Student: Which surface of the target, a cyclin from Saponaria officinalis, does this 75-residue minibinder cover?

Target: MGNPITKSKNSDHHSQNGSSTSKNGSKLPEFLSNMASILERKIQTNEKMLRRSRTKERVTIYHGTRPPTLSIRQYLSRVFEYSNCSPSCFVVGYIYMEKFIQQSGCYVTTLNVHRILLACVLVAVKFLEDECFNNAYLAKIGGVSTAEINRLEIKLLLTLNYRIYVSPEAFHHYSAMLASAAENEGPGTASRILQLVWSEREPVKQRSSKTRR

Starting binder: DFLDFLRELRRKFKDSSDPDDLVEAFESNPDERFRDQFLELLEDLDPDGRERFARFFLKLMDDYLDDDDDDDDDD

Predicted structure:
């Protein structure tokens, strides 16, 4: 309704209050900075492993054709600032990303992390917020076309088998992890949490049919 | 396909976030694969989760379906 952003122009108090990533005057809440650090470490580990094992990375619709111009921190800051969605959407989006990695076997890399994040946040906003902008709006913020974000969203939903409800227990656990520290064993810890909350049998029949077409 | 599934869902579920309306919309959908998947999913959810799913599908309809498709199907 009003212009809630204009009031924060004057202070940037998040930058002063222990901001660890502010480079261009952008303010990034600490939990998003921690998320960026966790993802950067995952990517570093994944890319090192792919080089050493000579494993070919599978190219998916989440892969861009060239390296992104924004770091993960800058991308998260942009999406957070311009979407005006609640921080809860980013926690839930991160949970979706962890499940996506587990279900698809995808290695998160510099070439795919931005598009995976964008799709995860989009689904989280639609599920959590009473009102949200349309796909075209978030596509513009995320630097993709509307047709592109639609394909990313559908593929994410199919990969997750539409299991996008996040229990309060899982939400609180991931919130605490993201608020406290970036050096925790992110990939292993996140996998264990997913196993505790979402470690149910997989309904394979419907998902296989859809993804094959 | 996905769009056809959404069109059929909208015919039954349009303008409602009531989880019972969502269940009925899925039950009447001719695509057995989607129908069975979503009915199973909804039975695992509490009422708040079902309500959030209802709103989620309304938002999908808004993003993927044209308004003109709605008007012609009722005749």
């Amino acid at each position: 309704m009003g212009n809630p952003i204009t009031k924060s122009k004057n202070s940037d108090h998040h930058s002063q209050n222990g901001s660890s990533t502010s480079k261009n005057g952008s303010k990034l809440p600490e939990f998003l900075s921690n998320m960026a650090s966790i993802l950067e470490r995952k990517i570093q580990t994944n890319e090192k492993m792919l080089r050493r094992s000579r494993t070919k990375e599978r190219v998916t619709i989440y892969h861009g054709t060239r390296p992104p111009t924004l770091s993960i921190r800058q991308y998260l800051s942009r999406v957070f600032e311009y979407s005006n969605c609640s921080p809860s959407c980013f926690v839930v989006g991160y949970i979706y990303m962890e499940k996506f990695i587990q279900q698809s076997g995808c290695y998160v890399t510099t070439l795919n992390v931005h598009r995976i994040l964008l799709a995860c946040v989009l689904v989280a906003v639609k599920f959590l917020e009473d009102e949200c902008f349309n796909n075209a709006y978030l596509a513009k913020i995320g630097g993709v076309s509307t047709a592109e974000i639609n394909r990313l969203e559908i593929k994410l939903l199919l990969t997750l088998n539409y299991r996008i409800y996040v229990s309060p227990e899982a939400f609180h656990h991931y919130s605490a992890m993201l608020a406290s520290a970036a050096e925790n064993e992110g990939p292993g810890t996140a996998s264990r949490i997913l196993q505790l909350v979402w470690s149910e049998r997989e309904p394979v029949k419907q998902r296989s049919s859809k993804t094959r077409r | 396909d996905f769009l056809d599934f959404l069109r059929e869902l909208r015919r039954k579920f349009k303008d409602s976030s009531d989880p019972d309306d969502l269940v009925e919309a899925f039950e009447s959908n001719p695509d057995e694969r989607f129908r069975d998947q979503f009915l199973e999913l909804l039975e695992d959810l509490d009422p708040d989760g079902r309500e959030r799913f209802a709103r989620f599908f309304l938002k999908l309809m808004d993003d993927y379906l044209d308004d003109d498709d709605d008007d012609d199907d009722d005749d």

Tutor: It covers a patch of helices and loops, with hydrophobic target residues such as F127, L157, Y162 and I164 bordered by charged ones such as K126, D130 and E153. All structures and outcomes here are computed, not measured.

Student: Would F34L, R52Y and F56L in the binder disrupt binding?

Tutor: Yes, predicted binding is far worse, with no reliable pose. In binder helix 4, F56 originally nestles among target V123, K126, F127, L157 and I164, while R52 hydrogen-bonds to the target's L128 backbone. F34, in helix 3, only grazes the target. Leucine may underfill the ring's space, but the replacements' effects cannot be separated.

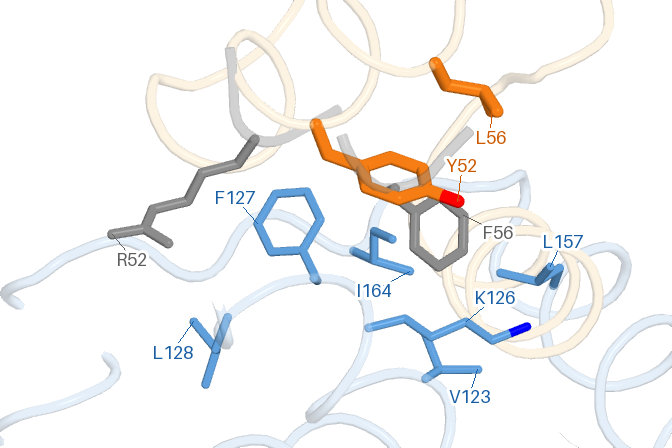
F56L and R52Y, overlaid on the earlier pose near target K126, F127 and L128, with old side chains gray, new ones orange and target residues blue. The close-ups each come from a single predicted structure, whose polar contacts are dashed; the text follows the consensus of the predictions, so the two can differ.

Student: My colleague thinks the R33S, F56V, K59E mutant binds more poorly than the starting design. Is that so?

Tutor: The prediction agrees: it is far worse, with no trustworthy pose. Binder R33 has no stable contact, but K59 in helix 4 donates hydrogen bonds to the backbone of target K126 and E129. Glutamate cannot do that, and valine is much smaller than phenylalanine, so either could be responsible.

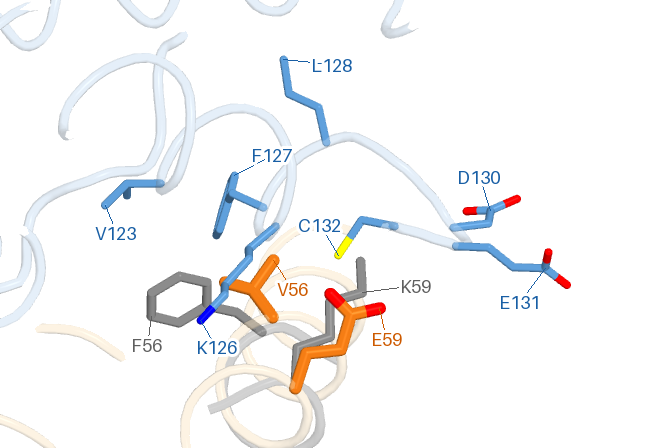
F56V and K59E, overlaid on the earlier pose near target K126, F127 and D130.

Student: Do R33E and L41A leave the target bound more firmly?

Tutor: No, less firmly, as modelled. Binder position 33 still makes no lasting contact. L41, in helix 3, lies against target Y162 and R163; alanine keeps only R163, and the binder shifts. Lost packing may contribute, though the charge reversal could too.

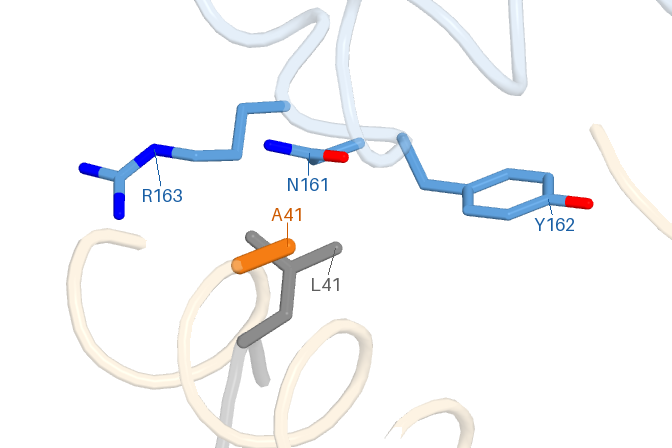
L41A beside target Y162 and R163.

Student: What is the impact of Q37V and Y64I?

Tutor: Predicted strength is about unchanged, so the starting design stays. In helix 4, isoleucine still touches target N150 and I154 but loses tyrosine's hydrogen bonds to E153 and the N150 backbone. In helix 3, valine meets target Y162, which glutamine only brushes. Extra packing in the shifted pose may offset the lost bonds.

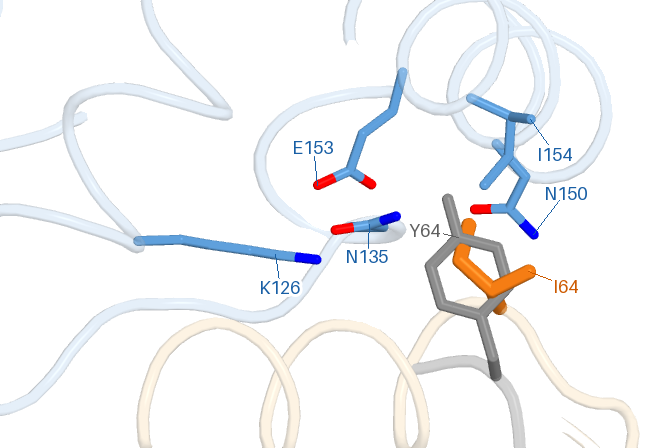
Y64I beside target N150, E153 and I154.

Student: True or false: F38M, L41K and F53L cost some binding.

Tutor: True, by prediction. In helix 3, M38 keeps target Y162, but K41 loses it and puts a positive charge beside target R163. In helix 4, L53 retains target I164 but loses F127. The pose moves and binder D63 leaves target N134 and N135, so the cost may be spread around.

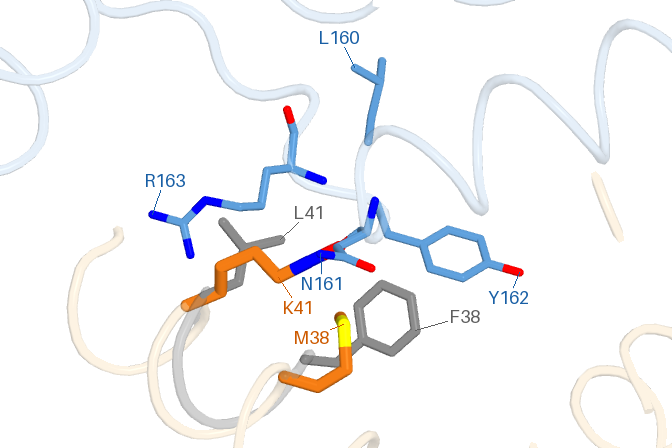
L41K and F38M near target Y162 and R163, with the old binder overlaid on the new pose.

Student: Would the F2V, D36A, E40L mutant be preferred?

Tutor: No, the starting design is expected to bind better. F2, in binder helix 1, touches target I154 and Y162; valine trades Y162 for L158. Positions 36 and 40 in helix 3 have little or no contact, so losing the ring is a plausible, unproven cause.

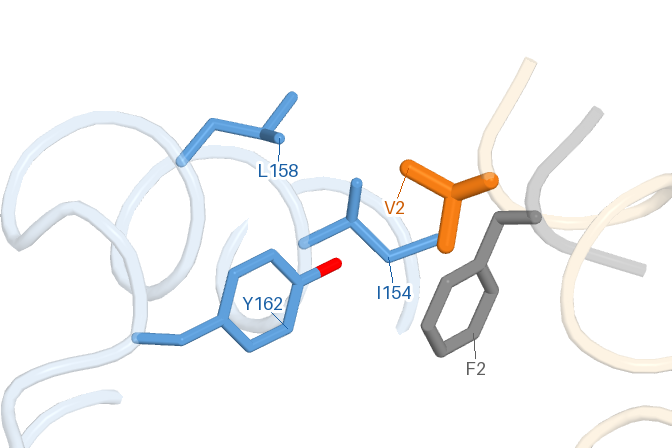
F2V beside target I154, L158 and Y162.

Student: Would Q37S, D46M and F53M disrupt binding?

Tutor: Yes, computed binding weakens. Binder S37 hardly touches the target, M46 in the loop reaches target R201, and M53 keeps target F127 and I164. The pose shifts, taking binder L41 off target Y162. Flexible methionine may support the interface less well than a ring, but the contacts offer no clear explanation.

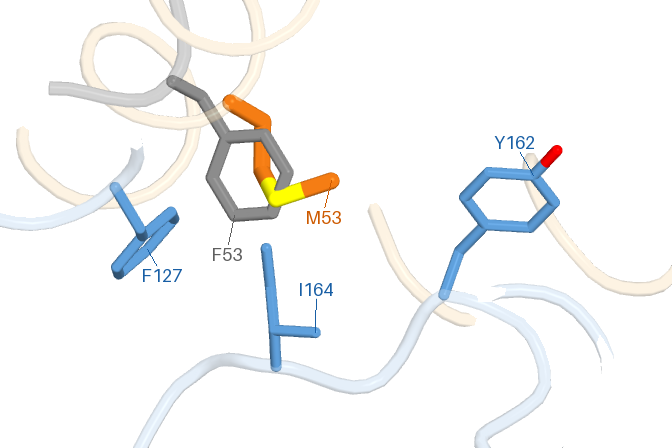
F53M beside target F127, Y162 and I164.

Student: Is my colleague right that E32D, D36N and F56Q bind more poorly?

Tutor: Yes, far more poorly in the prediction, which finds no convincing pose. Binder E32 and D36, in helix 3, have no stable target contacts. Suspicion therefore falls on F56Q, which puts a polar amide where a ring fills a largely hydrophobic pocket.

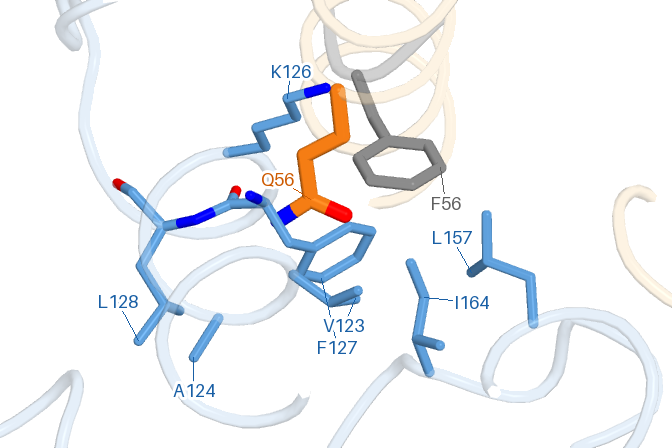
F56Q, overlaid on the earlier pose near target V123, F127, L157 and I164.

Student: I'm curious whether K59R and Y64H hold the target more firmly.

Tutor: Yes, more firmly as predicted, and this becomes the best design so far. Arginine keeps lysine's hydrogen bonds and adds the target's D130 backbone, as suits its broad array of donors. Histidine loses the N150 backbone bond but still bonds to target E153 and packs against N150 and I154. Binder F34 and Q37 also settle onto target Y162. Either replacement could supply the gain.

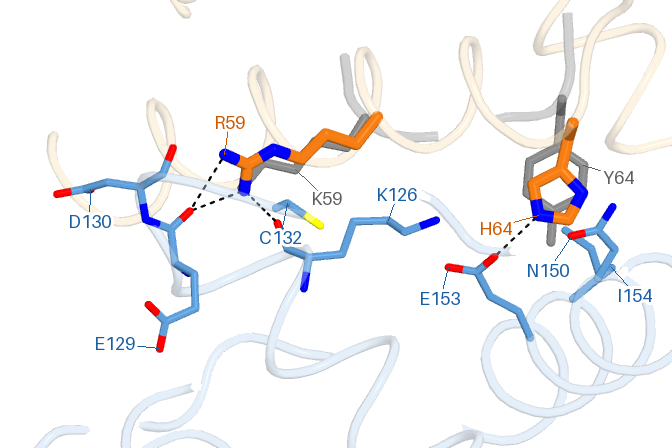
K59R and Y64H beside target K126, E129, D130 and E153.

Student: On that design, what do F56W, R59A and D63L do?

Tutor: Predicted strength falls sharply, and no dependable pose emerges. Tryptophan may crowd the pocket, alanine cannot make arginine's hydrogen bonds, and leucine cannot replace the salt bridge from D63, in binder helix 4, to target K126.

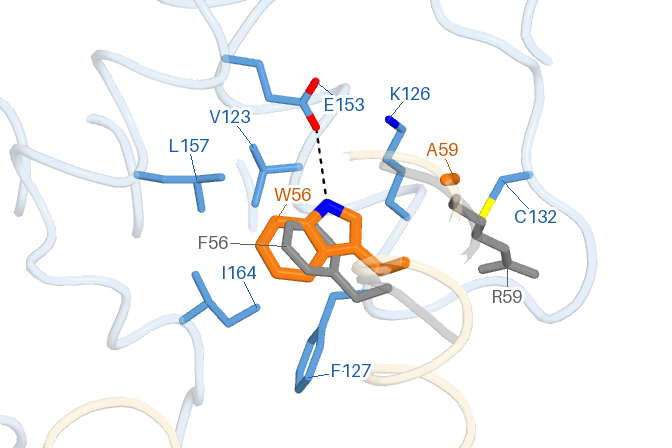
F56W and R59A near target V123, K126, F127 and C132.

Student: True or false: L41F and L60W cost some binding.

Tutor: True, the modelled loss is large. Binder F41 leaves target Y162 for I164 and Y165, keeping R163. In helix 4, W60 adds target I154 to leucine's E153 and L157. Binder F2 loses target I154 and Y162, however, suggesting that the added bulk displaces neighbouring packing.

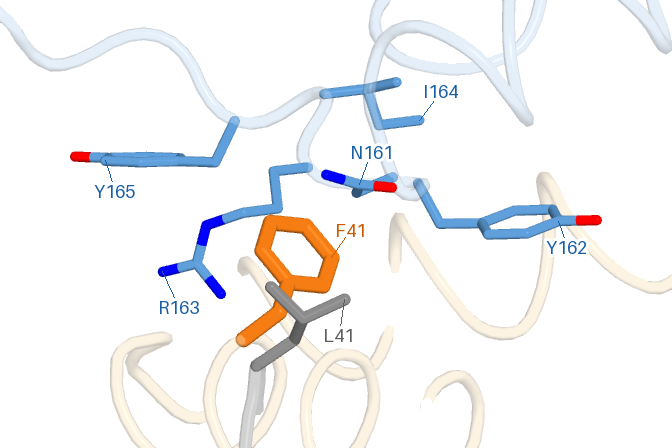
L41F beside target Y162, R163, I164 and Y165.

Student: Would D44E, G49H and F53H be preferred?

Tutor: No, the best design so far is predicted to bind far better. Binder E44, in helix 3, gains a salt bridge to target R163, and H49, in helix 4, reaches target Y165. But H53 loses target I164, and its polar ring may suit this hydrophobic spot poorly.

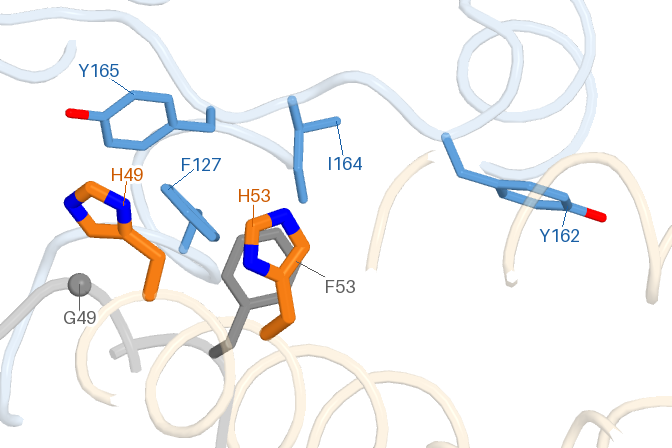
F53H and G49H beside target F127, I164 and Y165.

Student: Would F38I, L41A and R52K disrupt binding?

Tutor: No, predicted binding is comparable, and the best design so far stays. Binder I38 keeps target Y162, and K52 keeps F127 without the L128 backbone bond. Here A41 retains both target Y162 and R163, so alanine's effect seems to depend on its surroundings.

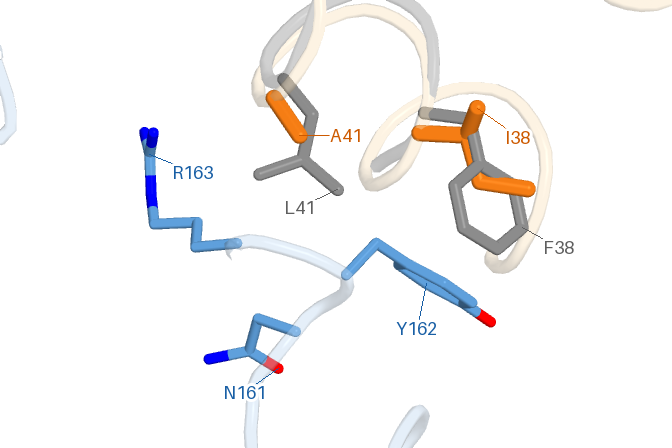
L41A and F38I near target Y162 and R163, with the old binder overlaid on the new pose.

Student: My colleague expects poorer binding from L42I, L45M and D46P. Your opinion?

Tutor: No, predicted binding is stronger, making this the best design so far. Binder position 42, in helix 3, remains off the target. In the loop, M45 rests on target Y165 as leucine does, and P46 packs against that ring, which aspartate only skims. Proline may also stiffen the loop, though its contribution is not isolated.

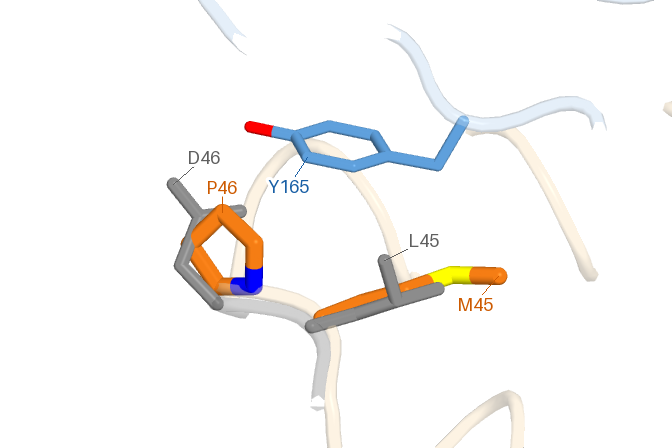
L45M and D46P beside target Y165.

Student: Do F34D and Q37N give a firmer hold?

Tutor: No, a weaker one is expected. Binder N37 keeps the hydrogen bond Q37 now makes to the target's N161 backbone, but both positions lose target Y162. Uncovering that ring probably outweighs a new salt bridge between binder E40 and target R163.

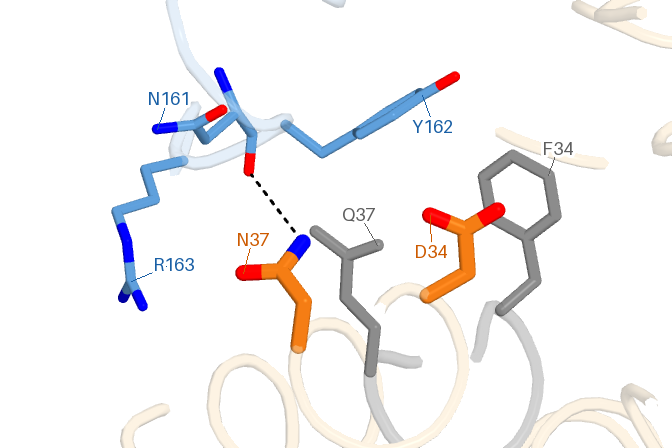
Q37N and F34D beside target N161, Y162 and R163.

Student: Which design is best overall, and what does this target want?

Tutor: The best carries K59R, Y64H, L42I, L45M and D46P. It has a confidently modelled interface and is predicted to bind better than the starting design.

Final binder: DFLDFLRELRRKFKDSSDPDDLVEAFESNPDERFRDQFLELIEDMPPDGRERFARFFLRLMDDHLDDDDDDDDDD

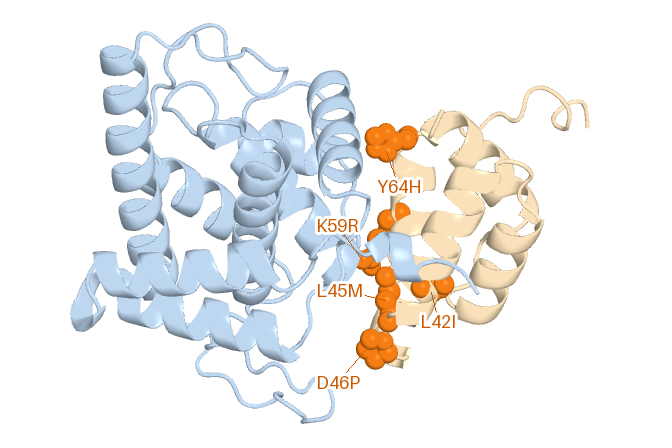
The final complex, with the target pale blue, the binder pale orange and side chains that differ from the start as orange spheres.

Tutor: The predictions favor phenylalanine at binder positions 56 and 53, against target F127 and I164; every mutant altering either fares worse, though always with other replacements. They favor covering target Y162 with binder F2, F34, Q37 and hydrophobic side chains at 38 and 41, and meeting target Y165 with M45 and P46.

At the polar edge, they favor binder R59 donating to the target backbone, D63 pairing with target K126, and H64 bonding to target E153. They argue against polar groups in the hydrophobic patch, enlarging binder positions 41 and 60 together, and trading close packing for peripheral salt bridges.